The target is the PTS system fructose subfamily IIA component from Anaerococcus.

Target sequence: MKNAVILTGHGQIASGIYSSVKMIAGEFENIRICEFKEGENYEKLDEKLEKAYEDLKAYDNIVVLADIGGGTPFNRAVLSLSKYDKISFVSGVNFEMLYYALTSEIADLDLYIKDIIDHAKASVFRFE

Starting binder sequence: MERKSEEYREVIEKLLELLWRRSGGDEAKYAELVERNAAHFDFMREQIAEDEADPDGDNPPYI

Structure prediction before any mutation:
């Protein structure tokens, strides 16, 4: 089993993006969602993140996808999970990033991360 | 933690530790990895500076 995702963010952004992926592509087993809810303390989020890692630790690579770089979900993920060598951290998640993060079978970590970021960036454009 | 700047310092420390492990202890590879992430480290240092310029700690605790 190659790649798994821990999707984290403020409020309901994580479940919201995933709901769109589910609508188009169905359920995935290689994802866990860790929401940082209004009024929630850091320790509760830390517990969600560690549980998500434990559930997914059989995968070769785990990528954390966060909404905002340097935001609380991103920072708590680094503090909680950076001790694990198979964890990578990425921010600025959108539909395309999540979709390709879940579906890609690229085994090389650097190419996998580059691919999901390239797709995320390409999805953002302006019709002139 | 109580202060945004202290959290960002811990995050920087953990990311630098991660990059050192990924470099396999090779100083040239480590320096390259740090440089590839320079913009993100600069952002976090800016957050630290902003927080420390606010002696009352009135900045929002989350982003």
């Amino acid at each position: 089993m190659k790649n798994a995702v821990i999707l984290t963010g403020h409020g309901q952004i994580a479940s919201g993006i995933y709901s769109s992926v589910k609508m188009i592509a169905g359920e995935f087993e290689n994802i866990r969602i860790c929401e940082f809810k209004e009024g929630e303390n850091y320790e509760k989020l830390d517990e969600k993140l560690e549980k998500a890692y434990e559930d997914l630790k059989a995968y070769d690579n785990i990528v954390v996808l966060a909404d905002i770089g340097g935001g609380t979900p991103f920072n708590r993920a680094v503090l909680s999970l950076s001790k694990y060598d198979k964890i990578s951290f990425v921010s600025g998640v959108n539909f395309e990033m999540l979709y390709y993060a879940l579906t890609s079978e690229i085994a090389d970590l650097d190419l996998y991360i580059k691919d999901i970021i390239d797709h995320a960036k390409a999805s953002v454009f302006r019709f002139e | 933690m109580e202060r945004k700047s202290e959290e960002y310092r811990e995050v920087i420390e953990k990311l630098l530790e991660l990059l050192w492990r990924r470099s396999g202890g090779d100083e040239a590879k480590y320096a390259e990895l740090v440089e590839r992430n320079a913009a993100h480290f600069d952002f976090m240092r800016e957050q630290i500076a902003e927080d420390e310029a606010d002696p009352d700690g009135d900045n929002p605790p989350y982003i």

All structures and binding outcomes here are computational predictions, and none has been measured.

Do L18Y, R36E and Y62E together compromise recognition of the target? No, predicted recognition improves. Leu18, in the binder's first helix, rests against the target's Phe89. Tyr18 keeps that contact, reaches target Ser82 and Ile87, and hydrogen-bonds to the Ile87 backbone. In the binder's tail, Tyr62 only grazes target Thr72, whereas Glu62 hydrogen-bonds to target Tyr42 and Thr72. Binder position 36 makes no lasting contact either way. The new hydrogen bonds plausibly help, though no substitution is isolated. This variant becomes the parent sequence.

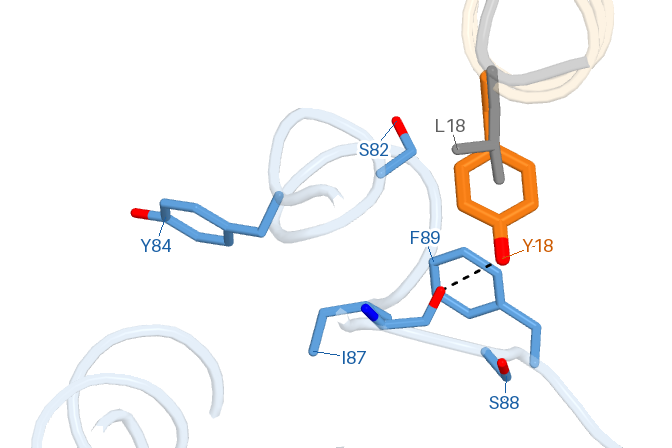
L18Y beside target Ser82, Tyr84, Ile87, Ser88 and Phe89, with the old side chain gray, the new one orange and target residues blue. Dashes in these pictures mark polar contacts in a single prediction; only those that persist from model to model count as bonds in the text.

What is the expected affinity change for the R21T, E62W and I63N variant? A large decrease. The binder's Arg21 forms a salt bridge with target Asp85 and a hydrogen bond to the target's Ser82 backbone. Its terminal Ile63 lies against target Gly70 and Gly71 while bonding through its backbone to target His10 and Thr72. These interactions disappear along with those of binder Glu62, and none of the replacements holds a contact.

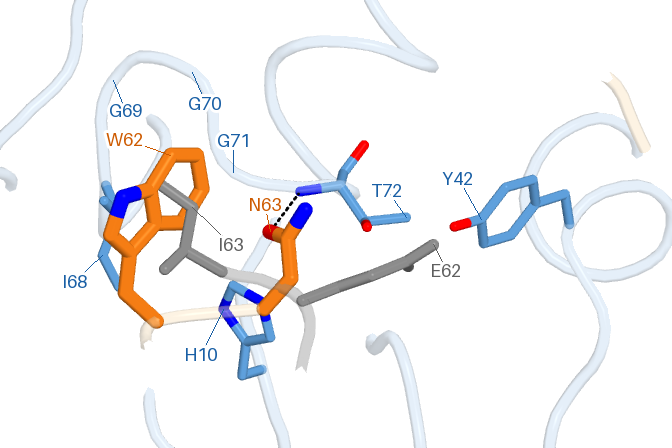
I63N and E62W near target His10, Tyr42 and Ile68 through Thr72.

Say we engineer R21E and I63H into the binder. Gain, loss, or no real change in binding? A large predicted loss. The variant cannot be placed reliably on the target, so its contacts are unknown. Glu21 would bring a negative charge toward target Asp85, and His63 may fit the target's glycine-rich loop poorly, but both explanations are inferences.

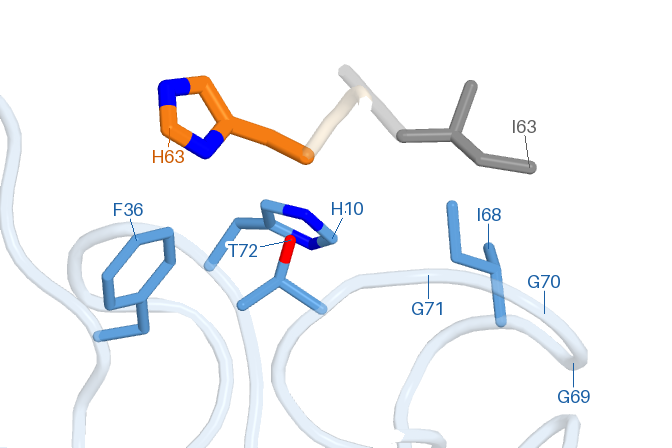
I63H near target His10, Phe36 and Ile68 through Thr72.

Do E7D and K14N compromise recognition? Yes, it is predicted to weaken. Glu7, in the first helix, hydrogen-bonds to target Asn75 and pairs with target Arg76. Asp7 has the same charge but loses both interactions, probably because it is shorter. Binder Asn14 gains a hydrogen bond to target Ser82, which Lys14 only brushes, while binder Met1 leaves target Tyr42. The new bond apparently cannot offset the losses.

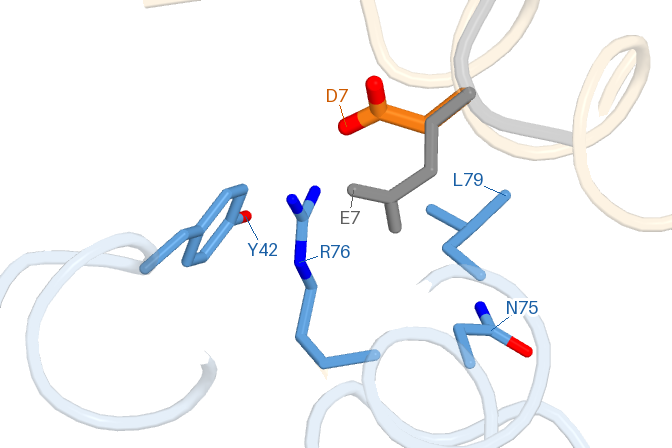
E7D with target Tyr42, Asn75, Arg76 and Leu79.

What affinity change is expected from Y8M with K14G? A steep decrease. The binder's Tyr8 hydrogen-bonds to the backbone of target Gly70, and methionine has no hydroxyl to donate. Glycine may also destabilize the first helix. No dependable model of the complex emerges, so neither idea can be checked against new contacts.

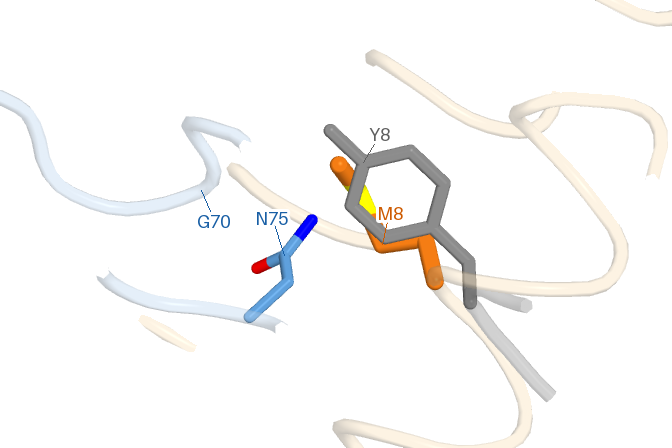
Y8M with target Gly70 and Asn75.

Suppose we introduce M1V and V11F. Gain, loss, or no real change? A large computed loss, again with an uncertain binding arrangement. In the parent sequence, Met1 touches target Tyr42, and Val11 nestles among Asn75, Val78 and Leu79 on a target helix. Phenylalanine may be too bulky there, although M1V could contribute.

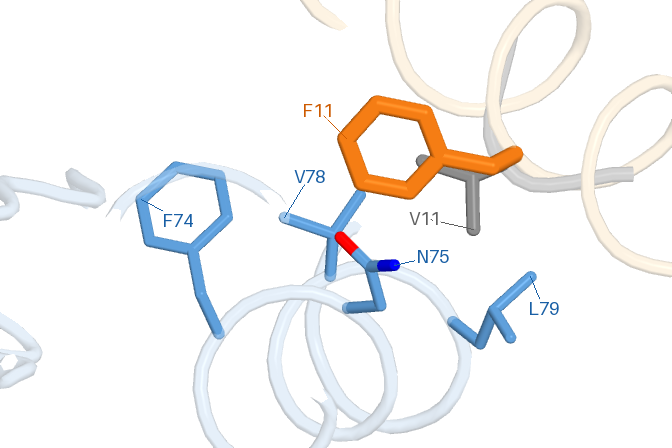
V11F among target Phe74, Asn75, Val78 and Leu79.

Does Y8H alone compromise recognition? Yes, modelled recognition suffers. His8 merely skims target Gly70 and Asn75, and the hydrogen bond from Tyr8 to the Gly70 backbone is gone. The smaller ring seems unable to reproduce tyrosine's combination of reach and shape.

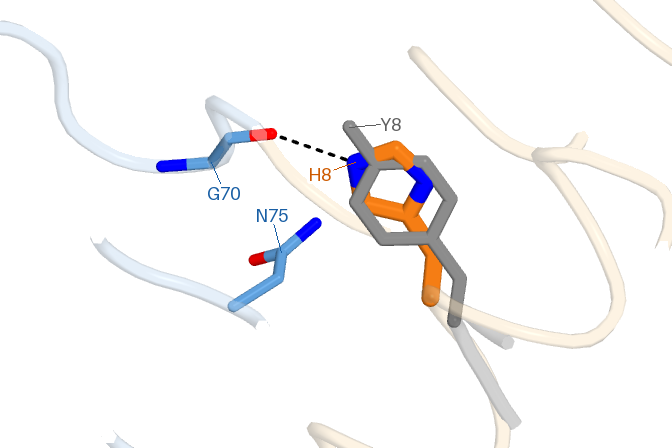
Y8H beside target Gly70 and Asn75.

What is the expected affinity change for Y8Q? A decrease. Yet Gln8 keeps the bond to target Gly70 and adds one to target Asn75. Binder Lys4 also bonds to that glycine, while binder Arg21 loses touch with target Lys83. These contacts do not readily explain the result, but they suggest that hydrogen bonding is only part of what tyrosine offers.

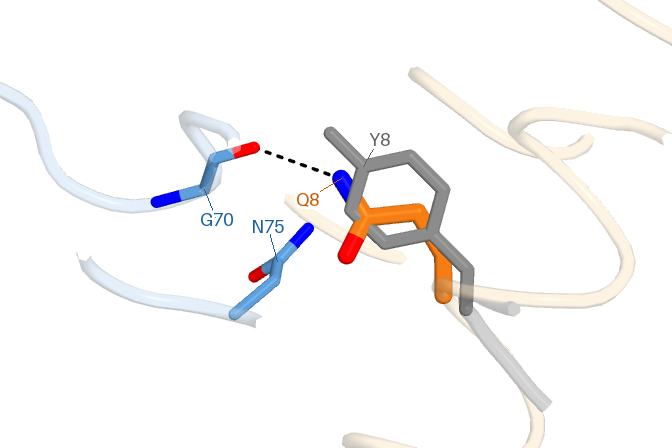
Y8Q beside target Gly70 and Asn75.

Say we build in Y8F, R21V and I63V. Does binding rise, fall or hold? It is predicted to fall sharply. Phe8 lies against target Gly70 but lacks the bonding hydroxyl, and Val21 gives up all of arginine's contacts. Val63 retains the backbone bond to target His10 but loses the target's Gly70, Gly71 and Thr72. Binder Tyr18 also slips off target Ser82, so the damage may be shared among several sites.

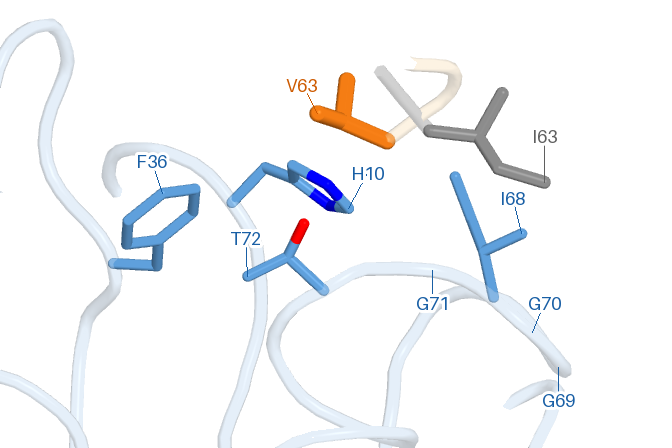
I63V near target His10, Phe36 and Ile68 through Thr72.

Do Y8T and L15V compromise recognition? Yes, severely, according to the prediction. Both shorten side chains on the first helix. Thr8 has no stable partner, and Val15 scarcely reaches target Val78, against which Leu15 sits. New contacts from binder Lys4 to target Gly70 and from binder Glu7 to target Asn75 appear insufficient to compensate.

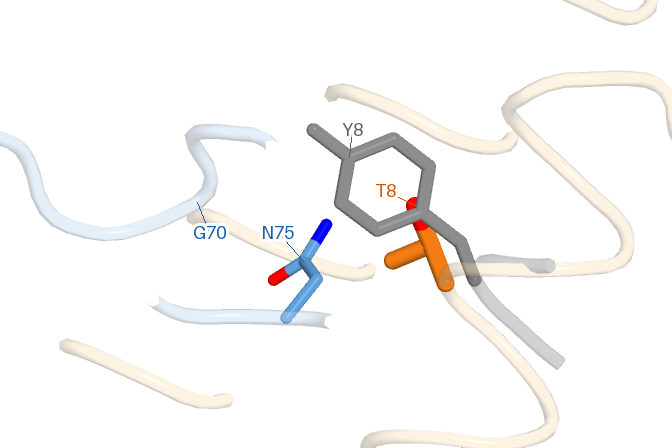
Y8T with target Gly70 and Asn75.

What affinity change is expected for M1H with A39R? None to speak of. His1 loses the contact that Met1 makes with target Tyr42, and position 39, in the binder's second helix, engages the target as neither alanine nor arginine. The Met1 contact therefore seems dispensable. The parent sequence stays as it is.

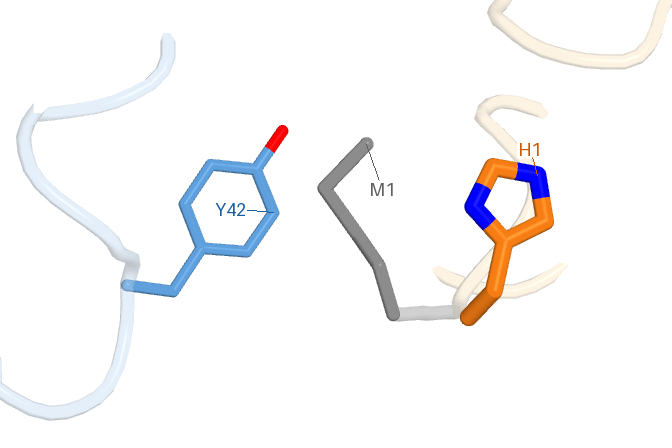
M1H near target Tyr42.

Suppose we make Y18L and E62W. Gain, loss, or no real change? A predicted loss. Leu18 still meets target Ser82 and Phe89, but its side chain cannot hydrogen-bond to target Ile87. Trp62 loses glutamate's bonds to target Tyr42 and Thr72. This supports a role for the polar contacts gained in the first trial, without showing which position matters more.

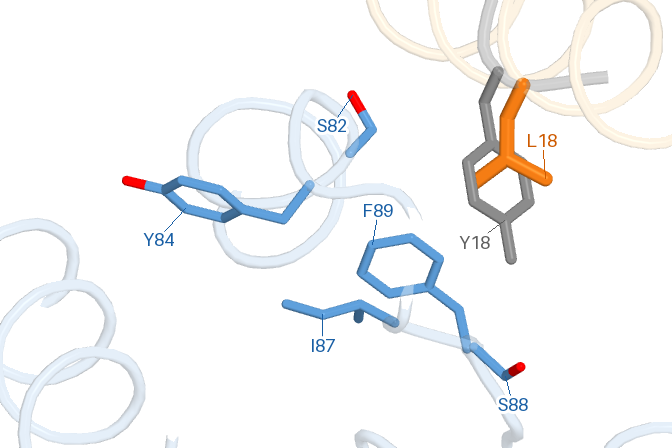
Y18L beside target Ser82, Tyr84, Ile87, Ser88 and Phe89.

Does H40L compromise recognition of the target? No, computed recognition improves. His40, in the second helix, has no persistent contact in the parent sequence, whereas Leu40 settles against target Gly69 and Phe74. A nonpolar side chain probably suits that aromatic surface better, even though binder Arg21 loses its contact with target Lys83. H40L joins the parent sequence.

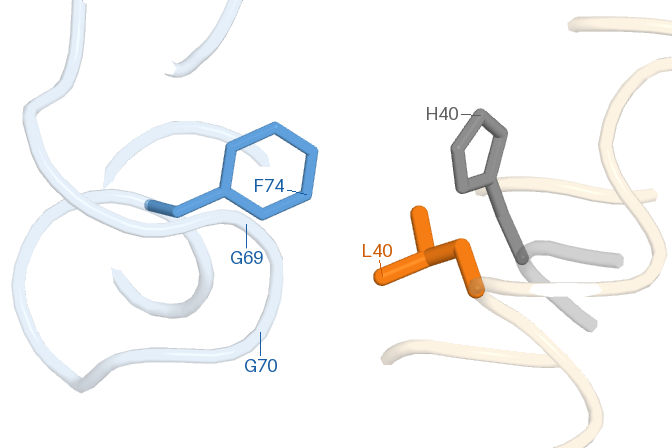
H40L with target Gly69, Gly70 and Phe74.

What is the expected affinity change for V11I, Y18I and F43R? A large decrease. Ile11 keeps valine's partners, but Ile18 loses the bond to target Ile87 while still touching target Phe89. In the second helix, Arg43 trades phenylalanine's packing against target Gly70 for a bond to the neighbouring Gly69 backbone. Binder Tyr8 and Arg21 also lose their bonds to the target's backbone, suggesting a disturbance beyond the substituted sites.

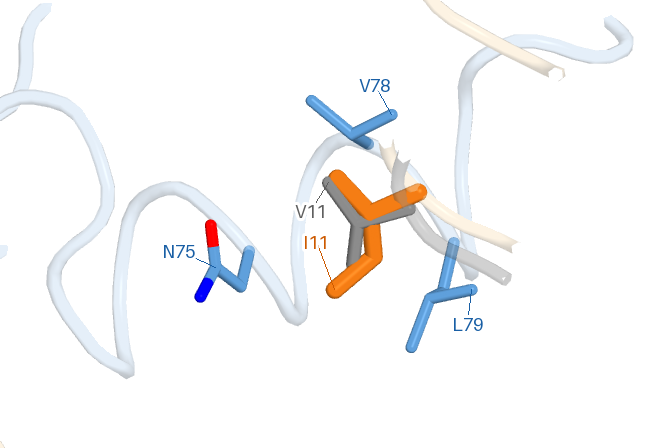
V11I among target Asn75, Val78 and Leu79.

Say we engineer K4P and K14A into the binder. Gain, loss, or no real change? A predicted gain, which the contacts do not explain. Neither Lys4 nor Pro4 holds on to the target, and Ala14, like Lys14, only brushes target Val78 and Ser82. Alanine favors helices and proline is often tolerated near a helix's start, so the benefit might lie in the binder's own fold. Both substitutions enter the parent sequence.

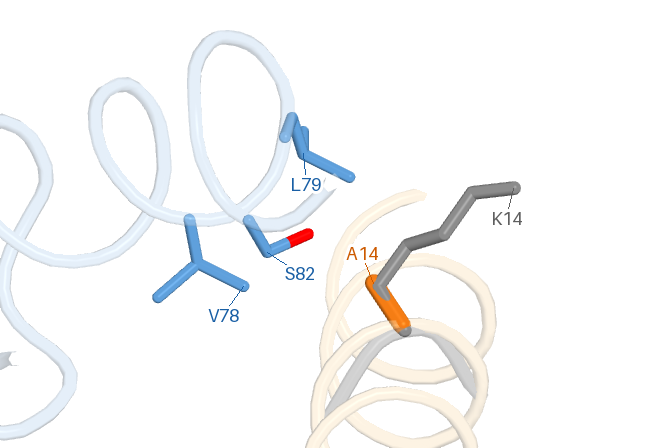
K14A near target Val78, Leu79 and Ser82.

Do V11H, A14S and I63Y compromise recognition? Yes, it is predicted to deteriorate greatly, and no trustworthy bound arrangement is found. His11 would put a larger, polar group against target Val78 and Leu79, while Tyr63 might crowd the spot where isoleucine meets target Ile68 and Gly71. Ser14 may favor the binder's helix less than alanine does. The trial cannot separate these possibilities.

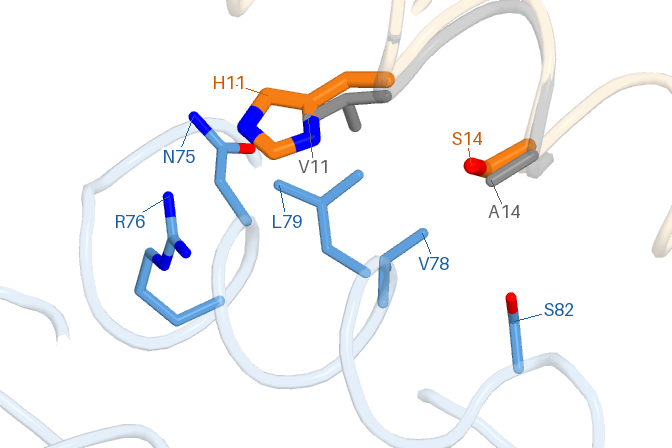
V11H and A14S laid onto the parent sequence's pose, with target Asn75, Arg76, Val78, Leu79 and Ser82.

The best design carries K4P, K14A, L18Y, R36E, H40L and Y62E, and its predicted binding is far better than that of the starting binder.

Final binder sequence: MERPSEEYREVIEALLEYLWRRSGGDEAKYAELVEENAALFDFMREQIAEDEADPDGDNPPEI

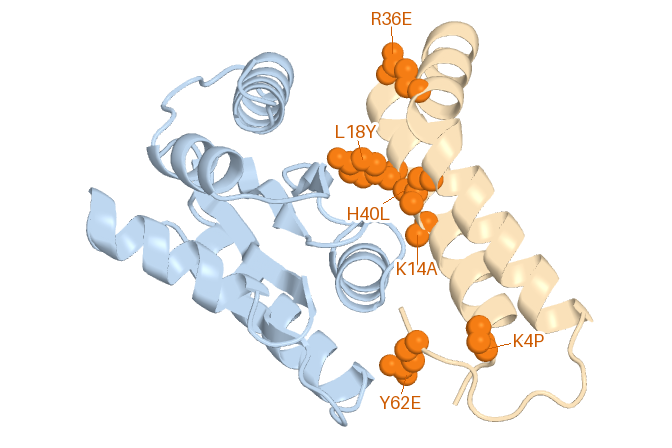
The final complex, with the target pale blue, the binder pale orange and side chains that differ from the start as orange spheres.

The predictions favor a first helix that presents aliphatic Val11 and Leu15 to the target surface around Val78, flanked by tyrosines that bond to its backbone: Tyr8 to target Gly70 and Tyr18 to target Ile87. Long charged side chains complete this face, with binder Glu7, Arg21 and Arg22 pairing with target Arg76, Asp85 and Asp110, respectively. Binder Pro4 and Ala14 are favored as a pair despite making little contact.

On the second helix, nonpolar Leu40, Phe43 and Met44 cover target Gly69, Gly70 and Phe74. In the tail, Glu62 hydrogen-bonds to target Tyr42, while Ile63 fits against target Ile68 and Gly71 and offers its backbone to target His10.

The predictions argue most directly against replacing binder Tyr8. From combined substitutions, they also caution against shortening the binder's Glu7 or Leu15, putting rings at position 11, removing the positive charge at 21, or exchanging Tyr18, Glu62 or Ile63.